Researcher: The target is the PINc domain of endoribonuclease Nob1 from Methanocaldococcus jannaschii: VLDASAIIHGYNPIIEEGEHYTTPEVLEEIESKKIIVEQALDFGKLKIMSPNREYIKKVEEVVKKTGDNLSQQDIGVLALALNLNAILYTDDYGIQNVAKKLNIEVR

The starting antibody Fv is: VH: EVQLVESGGGLVQPGRSLRLSCTASGFTFSKYAIDWVRQAPGKGLEWVAEIESEATGYHTEYAESVKGRFTISRDDSKSIVYLQMNSLRTEDTALYYCTRLYKFKERYYFSFALDVWGKGTTVTVSS VL: DIQMTQSPSSVSASVGDRVTITCRASQSISGYLNWYQQKPGKAPKLLIYKASTLQSGVPSRFSGSGSGTDFTLTISSLQPEDFASYFCQQDDDLRLTFGGGTKVEME

Computed backbone of the complex, before any changes:
């Protein structure tokens, strides 16, 4: 699962191994790199998905306990990573802290 | 205009089956979760089932009272949700509403509420 | 499942009265509570979501408060169109549950 920070800082799903995922909210946030994202979608290397409510609620519960200030977009990528049991790519320390509590692998 | 219109209600004997339909218009149907809520005569509201959007893989949830007997499904190409009700019991007698689960954009949390309701379709299960 | 207990079950009131309805959850639901109005013979209508946020088009005489287990809907000055039934509903769990309802009737 790709957070906006990973894409902005040069992660390219076209050249990386495996299937990649992100949320609609991440796509709305990205101003740069839109061509790379569109190509990755067209090549089937990136898929847009939303987490179901179960995983959203699990993440929100942890965020309340840690006191981190995460946006809906941040909660969405954490929830999707948990939902898919996938690796989360992000440079955001707040996201990394919550991911650790949820046993989500971060890179 | 955002609308949900239910149909398929009627009078049936216990143990029989009935299929309800809910037709949506005025919004991007495939983007939203759709729920069924029922109201027995003179009683309160009871949530029955939900089917989530295509993006979530059409995940479903059921109230314990109907799990195993009812099946919710959707056809996004027709903007229709179905509720297949098997092994009907007299306690299933109610007005059945189709409703849209709306995800509100909040700064820090997801908030969900049933923001659009149909007029309902009546199901009567009686000997 | 999370049980929602509303009180009172009914209240007789006059136009201009302040009406207060309470809702108690069987466990903490944080602020994940919605309020609905149902007029006789009509479908329910969303009034308040997230415990205290008014839905678009809802008059300011309606207000919601509370967090955790105890929640309140207040109508500051009852109007003729407010004679109806009111329901609370939690969206903390995947399985949504409603309170038993409160009927507001003309005295």
């Amino acid at each position: 699962v790709l957070d906006a920070s990973a894409i902005i800082h040069g992660y390219n799903p076209i050249i990386e191994e495996g299937e990649h995922y992100t949320t609609p909210e991440v796509l709305e946030e990205i101003e740069s790199k839109k061509i790379i994202v569109e190509q990755a979608l067209d090549f089937g290397k990136l898929k847009i998905m939303s987490p179901n409510r179960e995983y959203i609620k699990k993440v929100e519960e942890v965020v309340k306990k840690t006191g981190d200030n995460l946006s809906q977009q941040d909660i969405g990528v954490l929830a999707l990573a948990l939902n898919l049991n996938a690796i989360l790519y992000t440079d955001d320390y707040g996201i990394q802290n919550v991911a650790k509590k949820l046993n989500i692998e971060v890179r | 205009e955002v609308q949900l219109v239910e149909s398929g209600g009627g009078l049936v004997q216990p143990g029989r089956s009935l299929r309800l339909s809910c037709t949506a218009s005025g919004f991007t149907f495939s983007k939203y979760a759709i729920d069924w809520v029922r109201q027995a005569p003179g009683k309160g509201l009871e949530w029955v089932a939900e089917i989530e959007s295509e993006a979530t893989g059409y995940h479903t949830e059921y109230a314990e009272s109907v799990k195993g007997r009812f099946t919710i499904s959707r056809d996004d190409s027709k903007s229709i949700v179905y509720l297949q009700m098997n092994s009907l019991r007299t306690e299933d007698t109610a007005l059945y509403y189709c409703t849209r689960l709306y995800k509100f954009k909040e700064r820090y949390y997801f908030s969900f509420a049933l923001d659009v309701w149909g007029k309902g379709t009546t199901v009567t299960v009686s000997s | 499942d999370i049980q929602m207990t509303q009180s009172p079950s009914s209240v007789s009131a006059s136009v201009g009265d302040r009406v207060t309805i309470t809702c108690r959850a069987s466990q903490s639901i944080s602020g994940y509570l919605n309020w609905y109005q149902q007029k006789p013979g009509k479908a329910p209508k969303l009034l308040i979501y997230k415990a205290s946020t008014l839905q678009s088009g809802v008059p300011s005489r309606f207000s919601g408060s509370g967090s955790g287990t105890d929640f309140t809907l207040t109508i500051s000055s009852l109007q003729p169109e407010d004679f109806a039934s009111y329901f609370c509903q939690q969206d903390d769990d995947l399985r949504l549950t409603f309170g038993g309802g409160t009927k507001v009737e003309m005295e």

Modeller: Every structure and every effect on binding described here comes from computation, not experiment.

Researcher: Numbering each chain sequentially, with H: for heavy, L: for light and no prefix for the target, what do H:K105→E and H:F110→Y in CDR-H3 do together with L:S30→A in CDR-L1?

Modeller: They are expected to reduce affinity, so the starting design remains our template, the best design so far. In it, H:F110 packs against I56, Q72 and I75, L:S30 hydrogen-bonds to K64, and H:K105 grazes Q72. The variant cannot be placed reliably on the target, so no single mutation can be blamed.

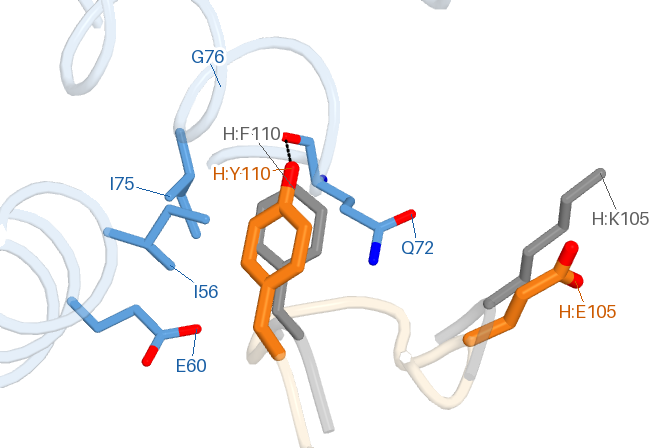
H:F110→Y and H:K105→E are shown with I56, E60, Q72 and I75, with old side chains in gray, new ones in orange and target residues in blue. These views use one predicted model apiece and draw its polar contacts as dashes; the text follows the consensus of the predictions, so the two can differ.

Researcher: What about L:D91→Y in CDR-L3?

Modeller: The modelled interaction is about as strong as before, and the template stays. The aspartate's backbone hydrogen bond to K57 goes, and the tyrosine only brushes R53. L:Y32 and L:D92 pick up contacts with K57, which may offset heavy-chain losses at N52, R53 and Q72.

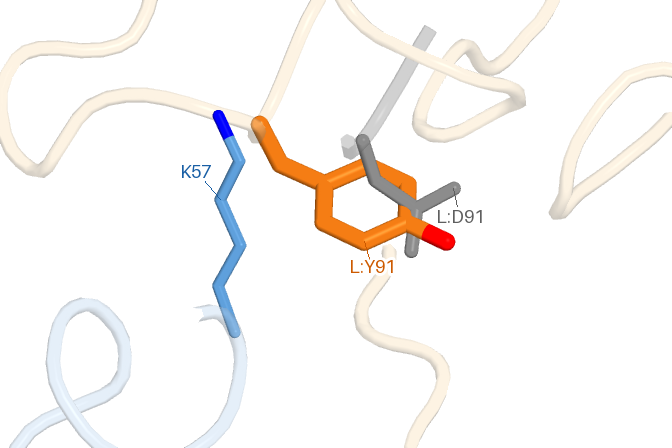
L:D91→Y is shown with target K57.

Researcher: And H:F110→Q in CDR-H3?

Modeller: This variant is expected to be a weaker binder and is dropped. It has no dependable pose, but a flexible, polar glutamine is plausibly a poor substitute for a ring lying against the hydrophobic I56 and I75.

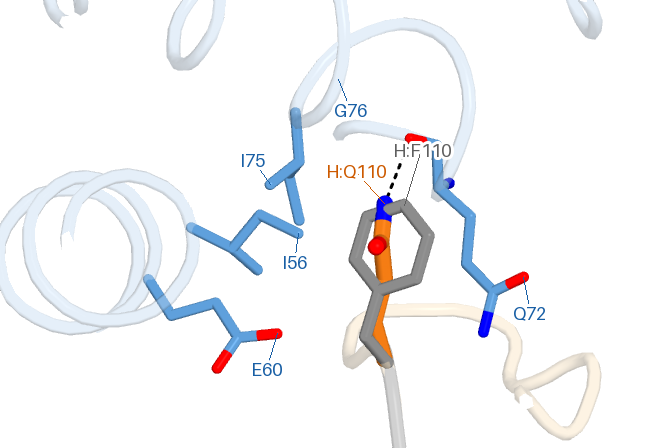
H:F110→Q is shown with I56, E60, Q72 and I75.

Researcher: Suppose H:A55→Q in CDR-H2 comes with H:E106→N and H:F110→Y in CDR-H3.

Modeller: That combination is predicted to destabilize the complex, so the template holds. Beforehand, H:A55 pairs backbone to backbone with S50, H:E106 hardly reaches Q72, and H:F110 rests on the two isoleucines. The new arrangement is too uncertain to reveal a cause.

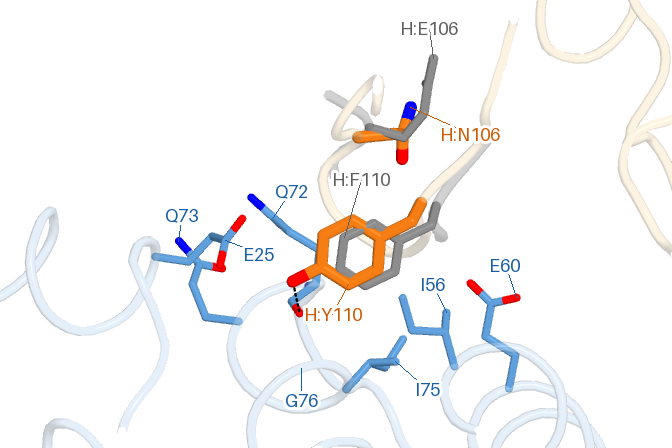
H:F110→Y and H:E106→N appear with E25, I56, E60, Q72 and I75.

Researcher: What does H:E106→Q do alone?

Modeller: Predicted affinity is essentially unchanged, and the mutation is not kept. The neutral glutamine packs against Q72 and makes a backbone hydrogen bond to it, while H:K105 gains a salt bridge with E28. However, H:L101 comes off R53, and the added contacts bring no net benefit.

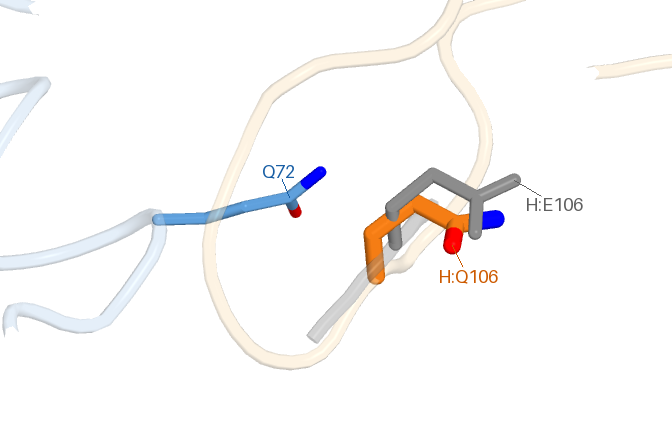
H:E106→Q appears with target Q72.

Researcher: How do H:K103→R, H:Y109→S and H:F110→Y fare, all in CDR-H3?

Modeller: The modelled interaction probably gets weaker, so we keep the template. There, H:K103 forms a salt bridge with E25, and H:Y109 lies against E60 and K64, next to the H:F110 ring. Arginine preserves the charge and serine removes much of a side chain, but without a trustworthy pose their effects are unclear.

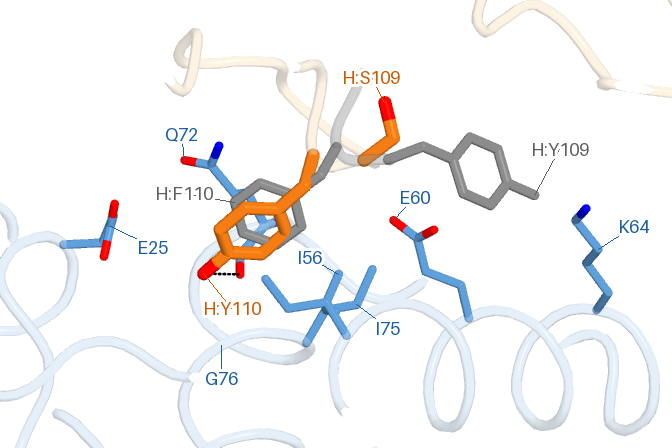
H:F110→Y and H:Y109→S are drawn with I56, E60, K64, Q72 and I75.

Researcher: And H:F110→Y by itself?

Modeller: It is expected to enhance affinity, and this variant becomes the template. Tyrosine keeps the packing on I56, Q72 and I75 and the backbone hydrogen bond to E60. It also reaches G76 and hydrogen-bonds to the backbone of Q72, which may outweigh H:Y109 leaving E60 and K64. The earlier setbacks with this tyrosine therefore seem to stem from its companion mutations or from the combinations.

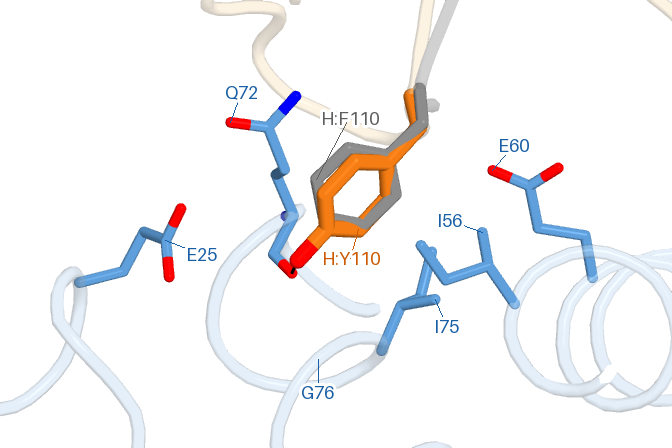
H:F110→Y is drawn with I56, E60, Q72, I75 and G76.

Researcher: What happens with H:A55→L in CDR-H2, plus H:E106→L and H:Y109→S in CDR-H3?

Modeller: The modelled interaction gets slightly stronger, and all three are carried forward. H:L55 keeps the backbone bond with S50, H:L106 still only skims Q72, and H:S109 gives up the tyrosine's backbone bond to Q72. Nearby, H:K105 now packs on E25 and Q72 and forms a salt bridge with E25, although H:F104 loses its bond to Q72. The gain may come from the loop resettling, and no one mutation can be credited.

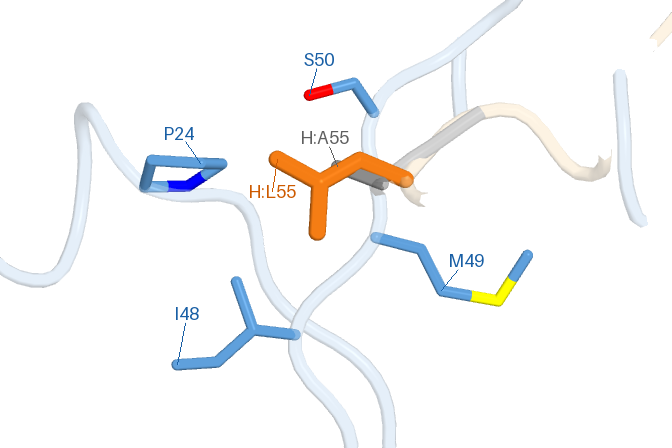
H:A55→L is shown with P24, I48, M49 and S50.

Researcher: What about L:D92→F in CDR-L3?

Modeller: It is predicted to stabilize the complex slightly and joins the template. Both side chains make only glancing contact with K57. L:Y32 gains packing on that lysine, while CDR-H2 loses contacts with N52 and R53, so the contacts do not clearly explain the gain.

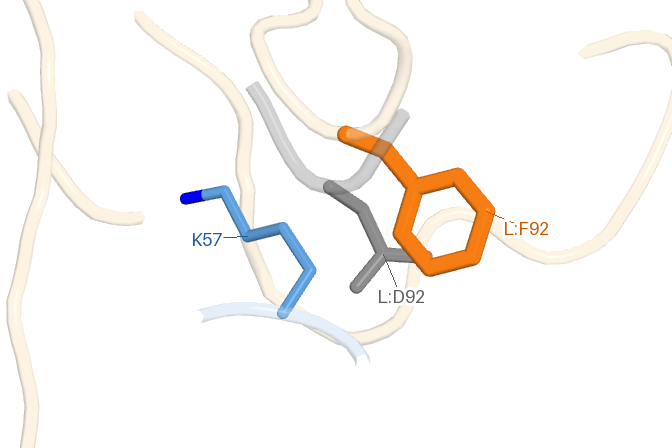
L:D92→F is shown with target K57.

Researcher: Take H:K105→S, H:R107→K and H:Y110→F together in CDR-H3.

Modeller: Expected affinity stays about level, so the template is unchanged. H:S105 trades the E25 salt bridge for a hydrogen bond to Q72, and H:K107 preserves the backbone pairing with Q72. H:F110 loses the tyrosine's bond to the Q72 backbone but adds packing on E25. Gains and losses may be cancelling.

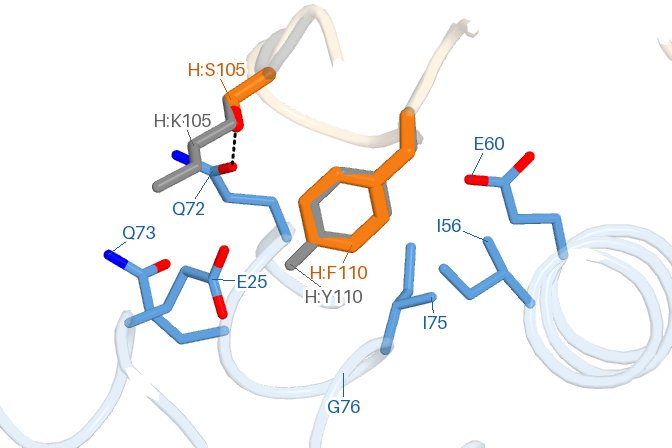
H:Y110→F and H:K105→S appear with E25, I56, Q72 and I75.

Researcher: How does H:K105→Y compare with the template?

Modeller: It is expected to be a weaker binder and is set aside. Tyrosine still packs on E25 and Q72, but offers E25 a hydrogen bond in place of a salt bridge. The H:R107 bond with Q72, the H:Y108 packing on N69 and the L:S30 bond to K64 also disappear. Both the lost charge and the bulky ring could contribute.

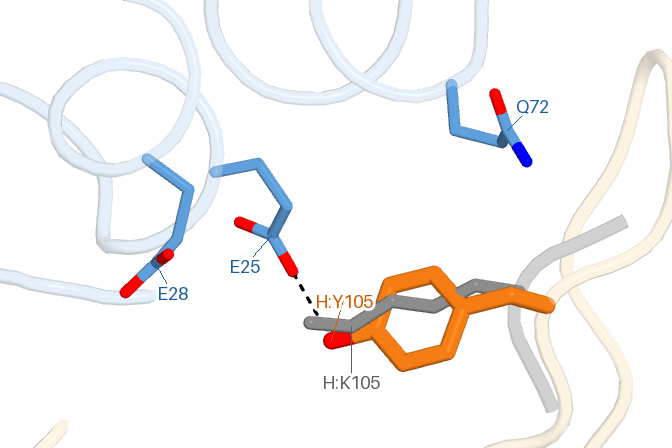
H:K105→Y appears with E25, E28 and Q72.

Researcher: And H:R107→H and H:S109→E in CDR-H3, with L:S30→H in CDR-L1?

Modeller: The modelled interaction gets weaker, and none is kept. H:H107 loses the backbone pairing with Q72, and L:H30 bonds to E61 instead of K64. H:E109 gains a salt bridge with K64 but presses against the similarly charged E60, while L:K50 ends up near K64. Repulsion is a plausible cause, though the mutations are not separated.

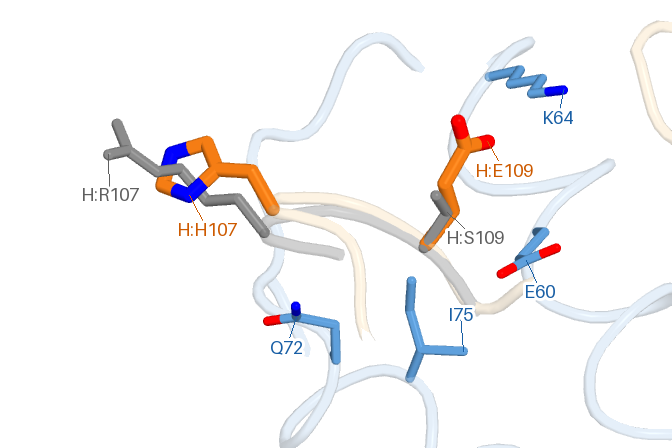
H:S109→E and H:R107→H are drawn with E60, K64, Q72 and I75.

Researcher: What does H:Y110→F do on its own?

Modeller: It is expected to enhance affinity slightly, so phenylalanine returns to the template. The hydroxyl's bond to the Q72 backbone goes, but the ring keeps I56, Q72 and I75 and adds E25, while L:Y32 gains packing on E60. Tyrosine was favored before positions such as H:106 and H:109 changed, so the hydroxyl's value seems to depend on its surroundings.

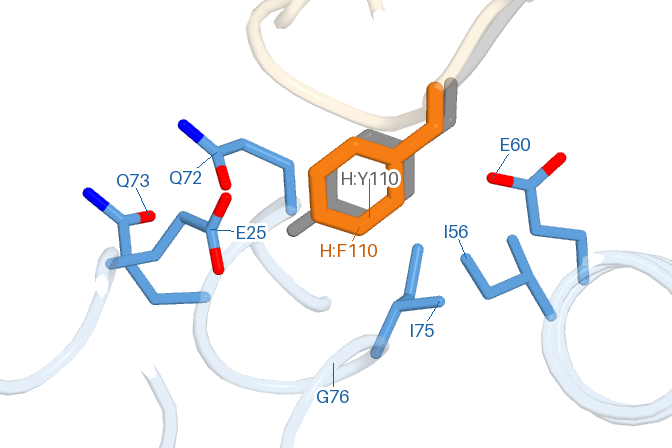
H:Y110→F is drawn with E25, I56, E60, Q72 and I75.

Researcher: Consider H:L101→F and H:R107→E in CDR-H3, with L:I29→V in CDR-L1.

Modeller: The complex is predicted to be about equally stable, and the template stands. Either residue at H:101 packs on R53, and neither at L:29 touches the target consistently. H:E107 keeps the bond with Q72 despite the charge reversal, presumably because that bond uses only backbone atoms.

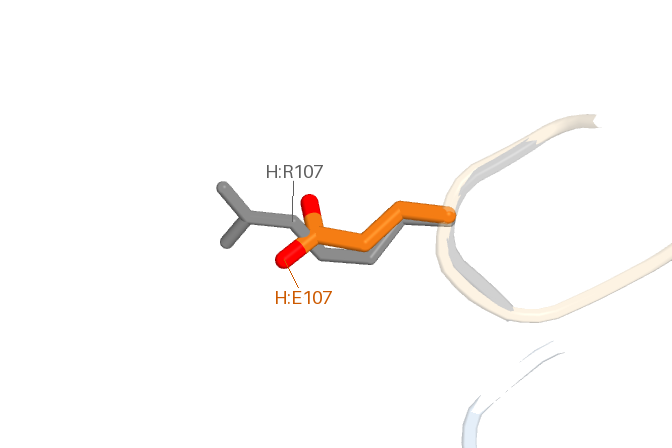
H:R107→E is shown with no target residue near enough to draw.

Researcher: What about H:L55→A and H:T56→V in CDR-H2, with H:K103→P in CDR-H3?

Modeller: They are expected to reduce affinity slightly and are not adopted. H:A55 holds the backbone bond with S50 but lacks the leucine's packing on I48, while H:V56 keeps S50 and adds N52. H:P103 loses the salt bridge with E25. Either loss could matter, as could that of the salt bridge between L:D91 and K57.

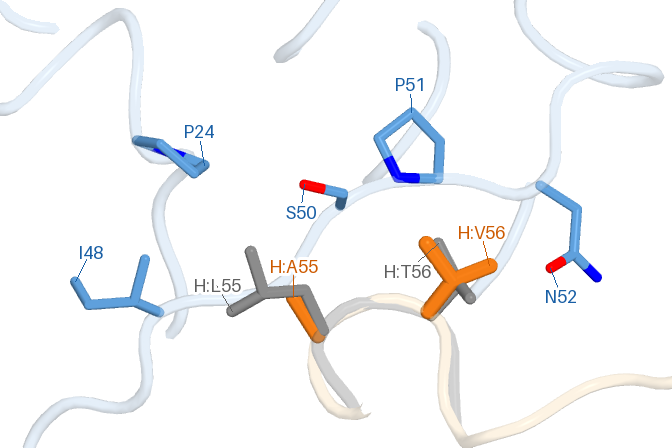
H:L55→A and H:T56→V are shown with I48, S50, P51 and N52.

Researcher: Suppose H:R107→L and H:F112→W in CDR-H3 accompany L:L94→E in CDR-L3.

Modeller: These are predicted to destabilize the complex, leaving the template as it is. H:L107 retains the backbone bond with Q72, and H:W112 adds K57 to the packing on R53 and I56, though H:F110 comes away from I75. L:E94 loses the leucine's packing and backbone bond with R53 and puts a negative charge beside E54. That repulsion is a likely contributor, but the larger ring may also disturb its neighbors.

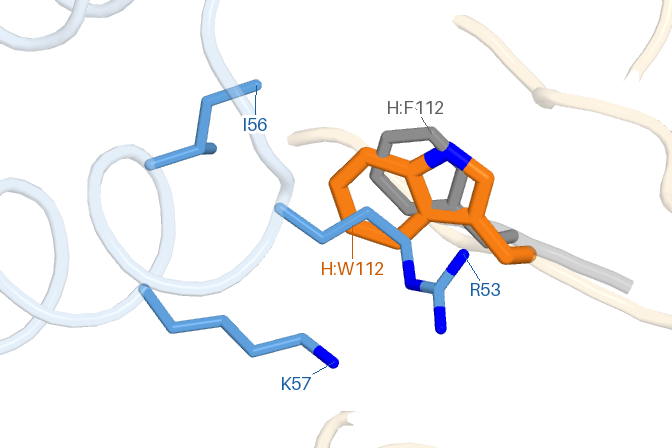
H:F112→W appears with R53, I56 and K57.

Researcher: How about H:K31→N in CDR-H1, with H:K105→R and H:Y108→H in CDR-H3?

Modeller: This variant is expected to be a stronger binder and becomes the template. H:R105 keeps the lysine's salt bridges with E25 and E28 and adds packing on Q72. Where H:Y108 simply rested on N69, histidine hydrogen-bonds to N69 and the backbone of L70. H:31 has no lasting contact either way, so the CDR-H3 pair is the likelier source, though no mutation is isolated.

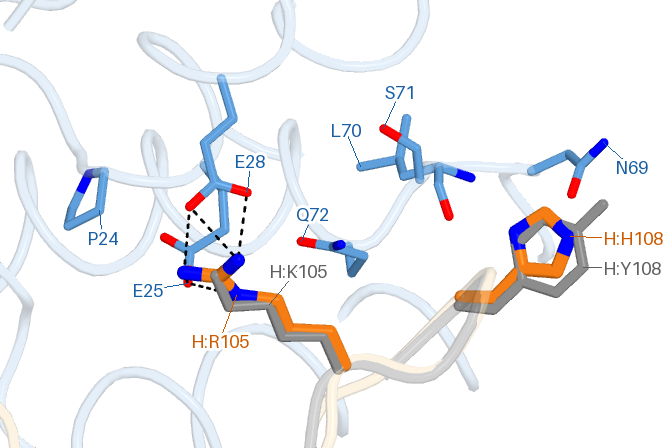
H:K105→R and H:Y108→H appear with E25, E28, N69, L70 and Q72.

Researcher: And H:L101→F alone in CDR-H3?

Modeller: The modelled interaction barely changes in strength, so leucine stays. Both side chains pack on R53, suggesting that the ring offers little extra. New light-chain contacts, including a salt bridge from L:K50 to E60, yield no overall gain.

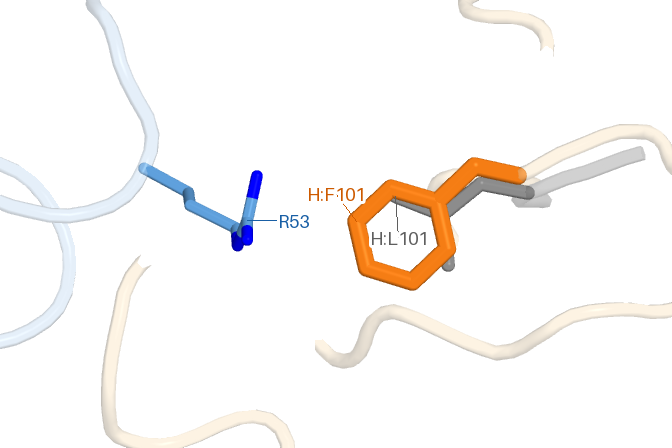
H:L101→F is drawn with target R53.

Researcher: What does L:F92→K do in CDR-L3?

Modeller: It is expected to leave affinity much the same, and the template keeps phenylalanine. Lysine turns faint contact with K57 and E61 into a salt bridge with E61, but L:S30 loses its hydrogen bonds to E61 and K64. One polar contact appears to displace the others.

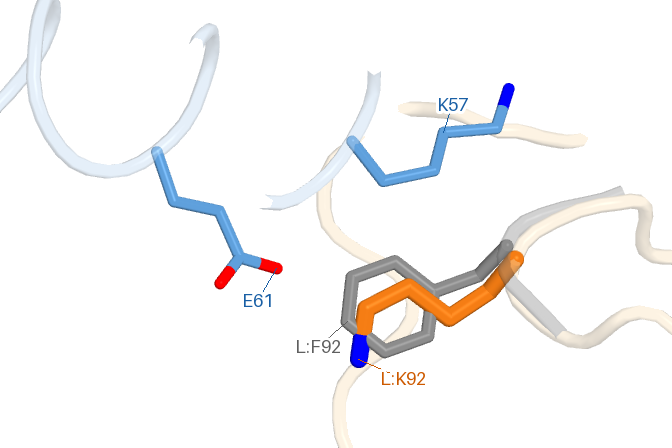
L:F92→K is drawn with K57 and E61.

Researcher: Which design comes out best overall?

Modeller: The one carrying H:K31→N, H:A55→L, H:K105→R, H:E106→L, H:Y108→H, H:Y109→S and L:D92→F. It is expected to be a far stronger binder than the starting design, with moderate confidence in its modelled interface.

Its sequence is: VH: EVQLVESGGGLVQPGRSLRLSCTASGFTFSNYAIDWVRQAPGKGLEWVAEIESELTGYHTEYAESVKGRFTISRDDSKSIVYLQMNSLRTEDTALYYCTRLYKFRLRHSFSFALDVWGKGTTVTVSS VL: DIQMTQSPSSVSASVGDRVTITCRASQSISGYLNWYQQKPGKAPKLLIYKASTLQSGVPSRFSGSGSGTDFTLTISSLQPEDFASYFCQQDFDLRLTFGGGTKVEME

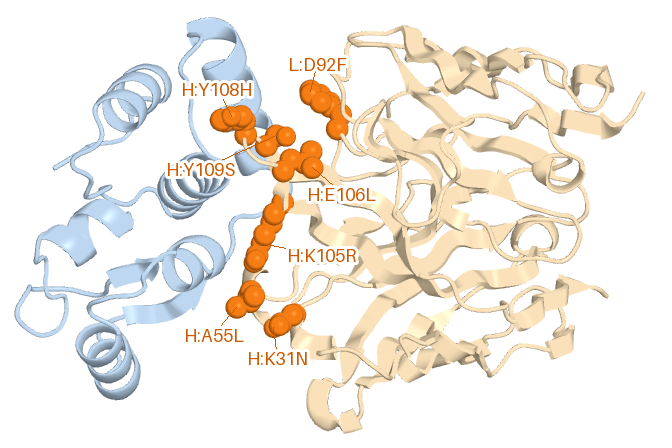
The whole final complex is shown with the target in pale blue, the binder in pale orange and the side chains that differ from the start as orange spheres.

Researcher: So what does this target want from a binder?

Modeller: The predictions favor an aromatic ring at H:110 against I56, Q72 and I75, with phenylalanine or tyrosine preferred according to context. They favor positive side chains at H:103, facing E25, and at H:105, facing E25 and E28. The best design pairs arginine at H:105 with a hydrogen-bonding histidine at H:108 for N69 and L70. H:107 bonds through its backbone and accepts several side chains, while leucine at H:55 adds packing on I48 to its backbone bond.

Around R53, the favored arrangement is acidic H:E50 and H:E52 with hydrophobic H:L101, H:F112 and L:L94. Along the same target helix, L:D91 pairs with K57, and L:Y32 and L:S30 supply hydrogen bonds to E60, E61 and K64.

The predictions argue against glutamine at H:110 and tyrosine at H:105. Less directly, since these came in combinations, they disfavor proline at H:103 and acidic residues at H:109 or L:94, beside E60 and E54. They also give little reward for a new contact that costs existing ones.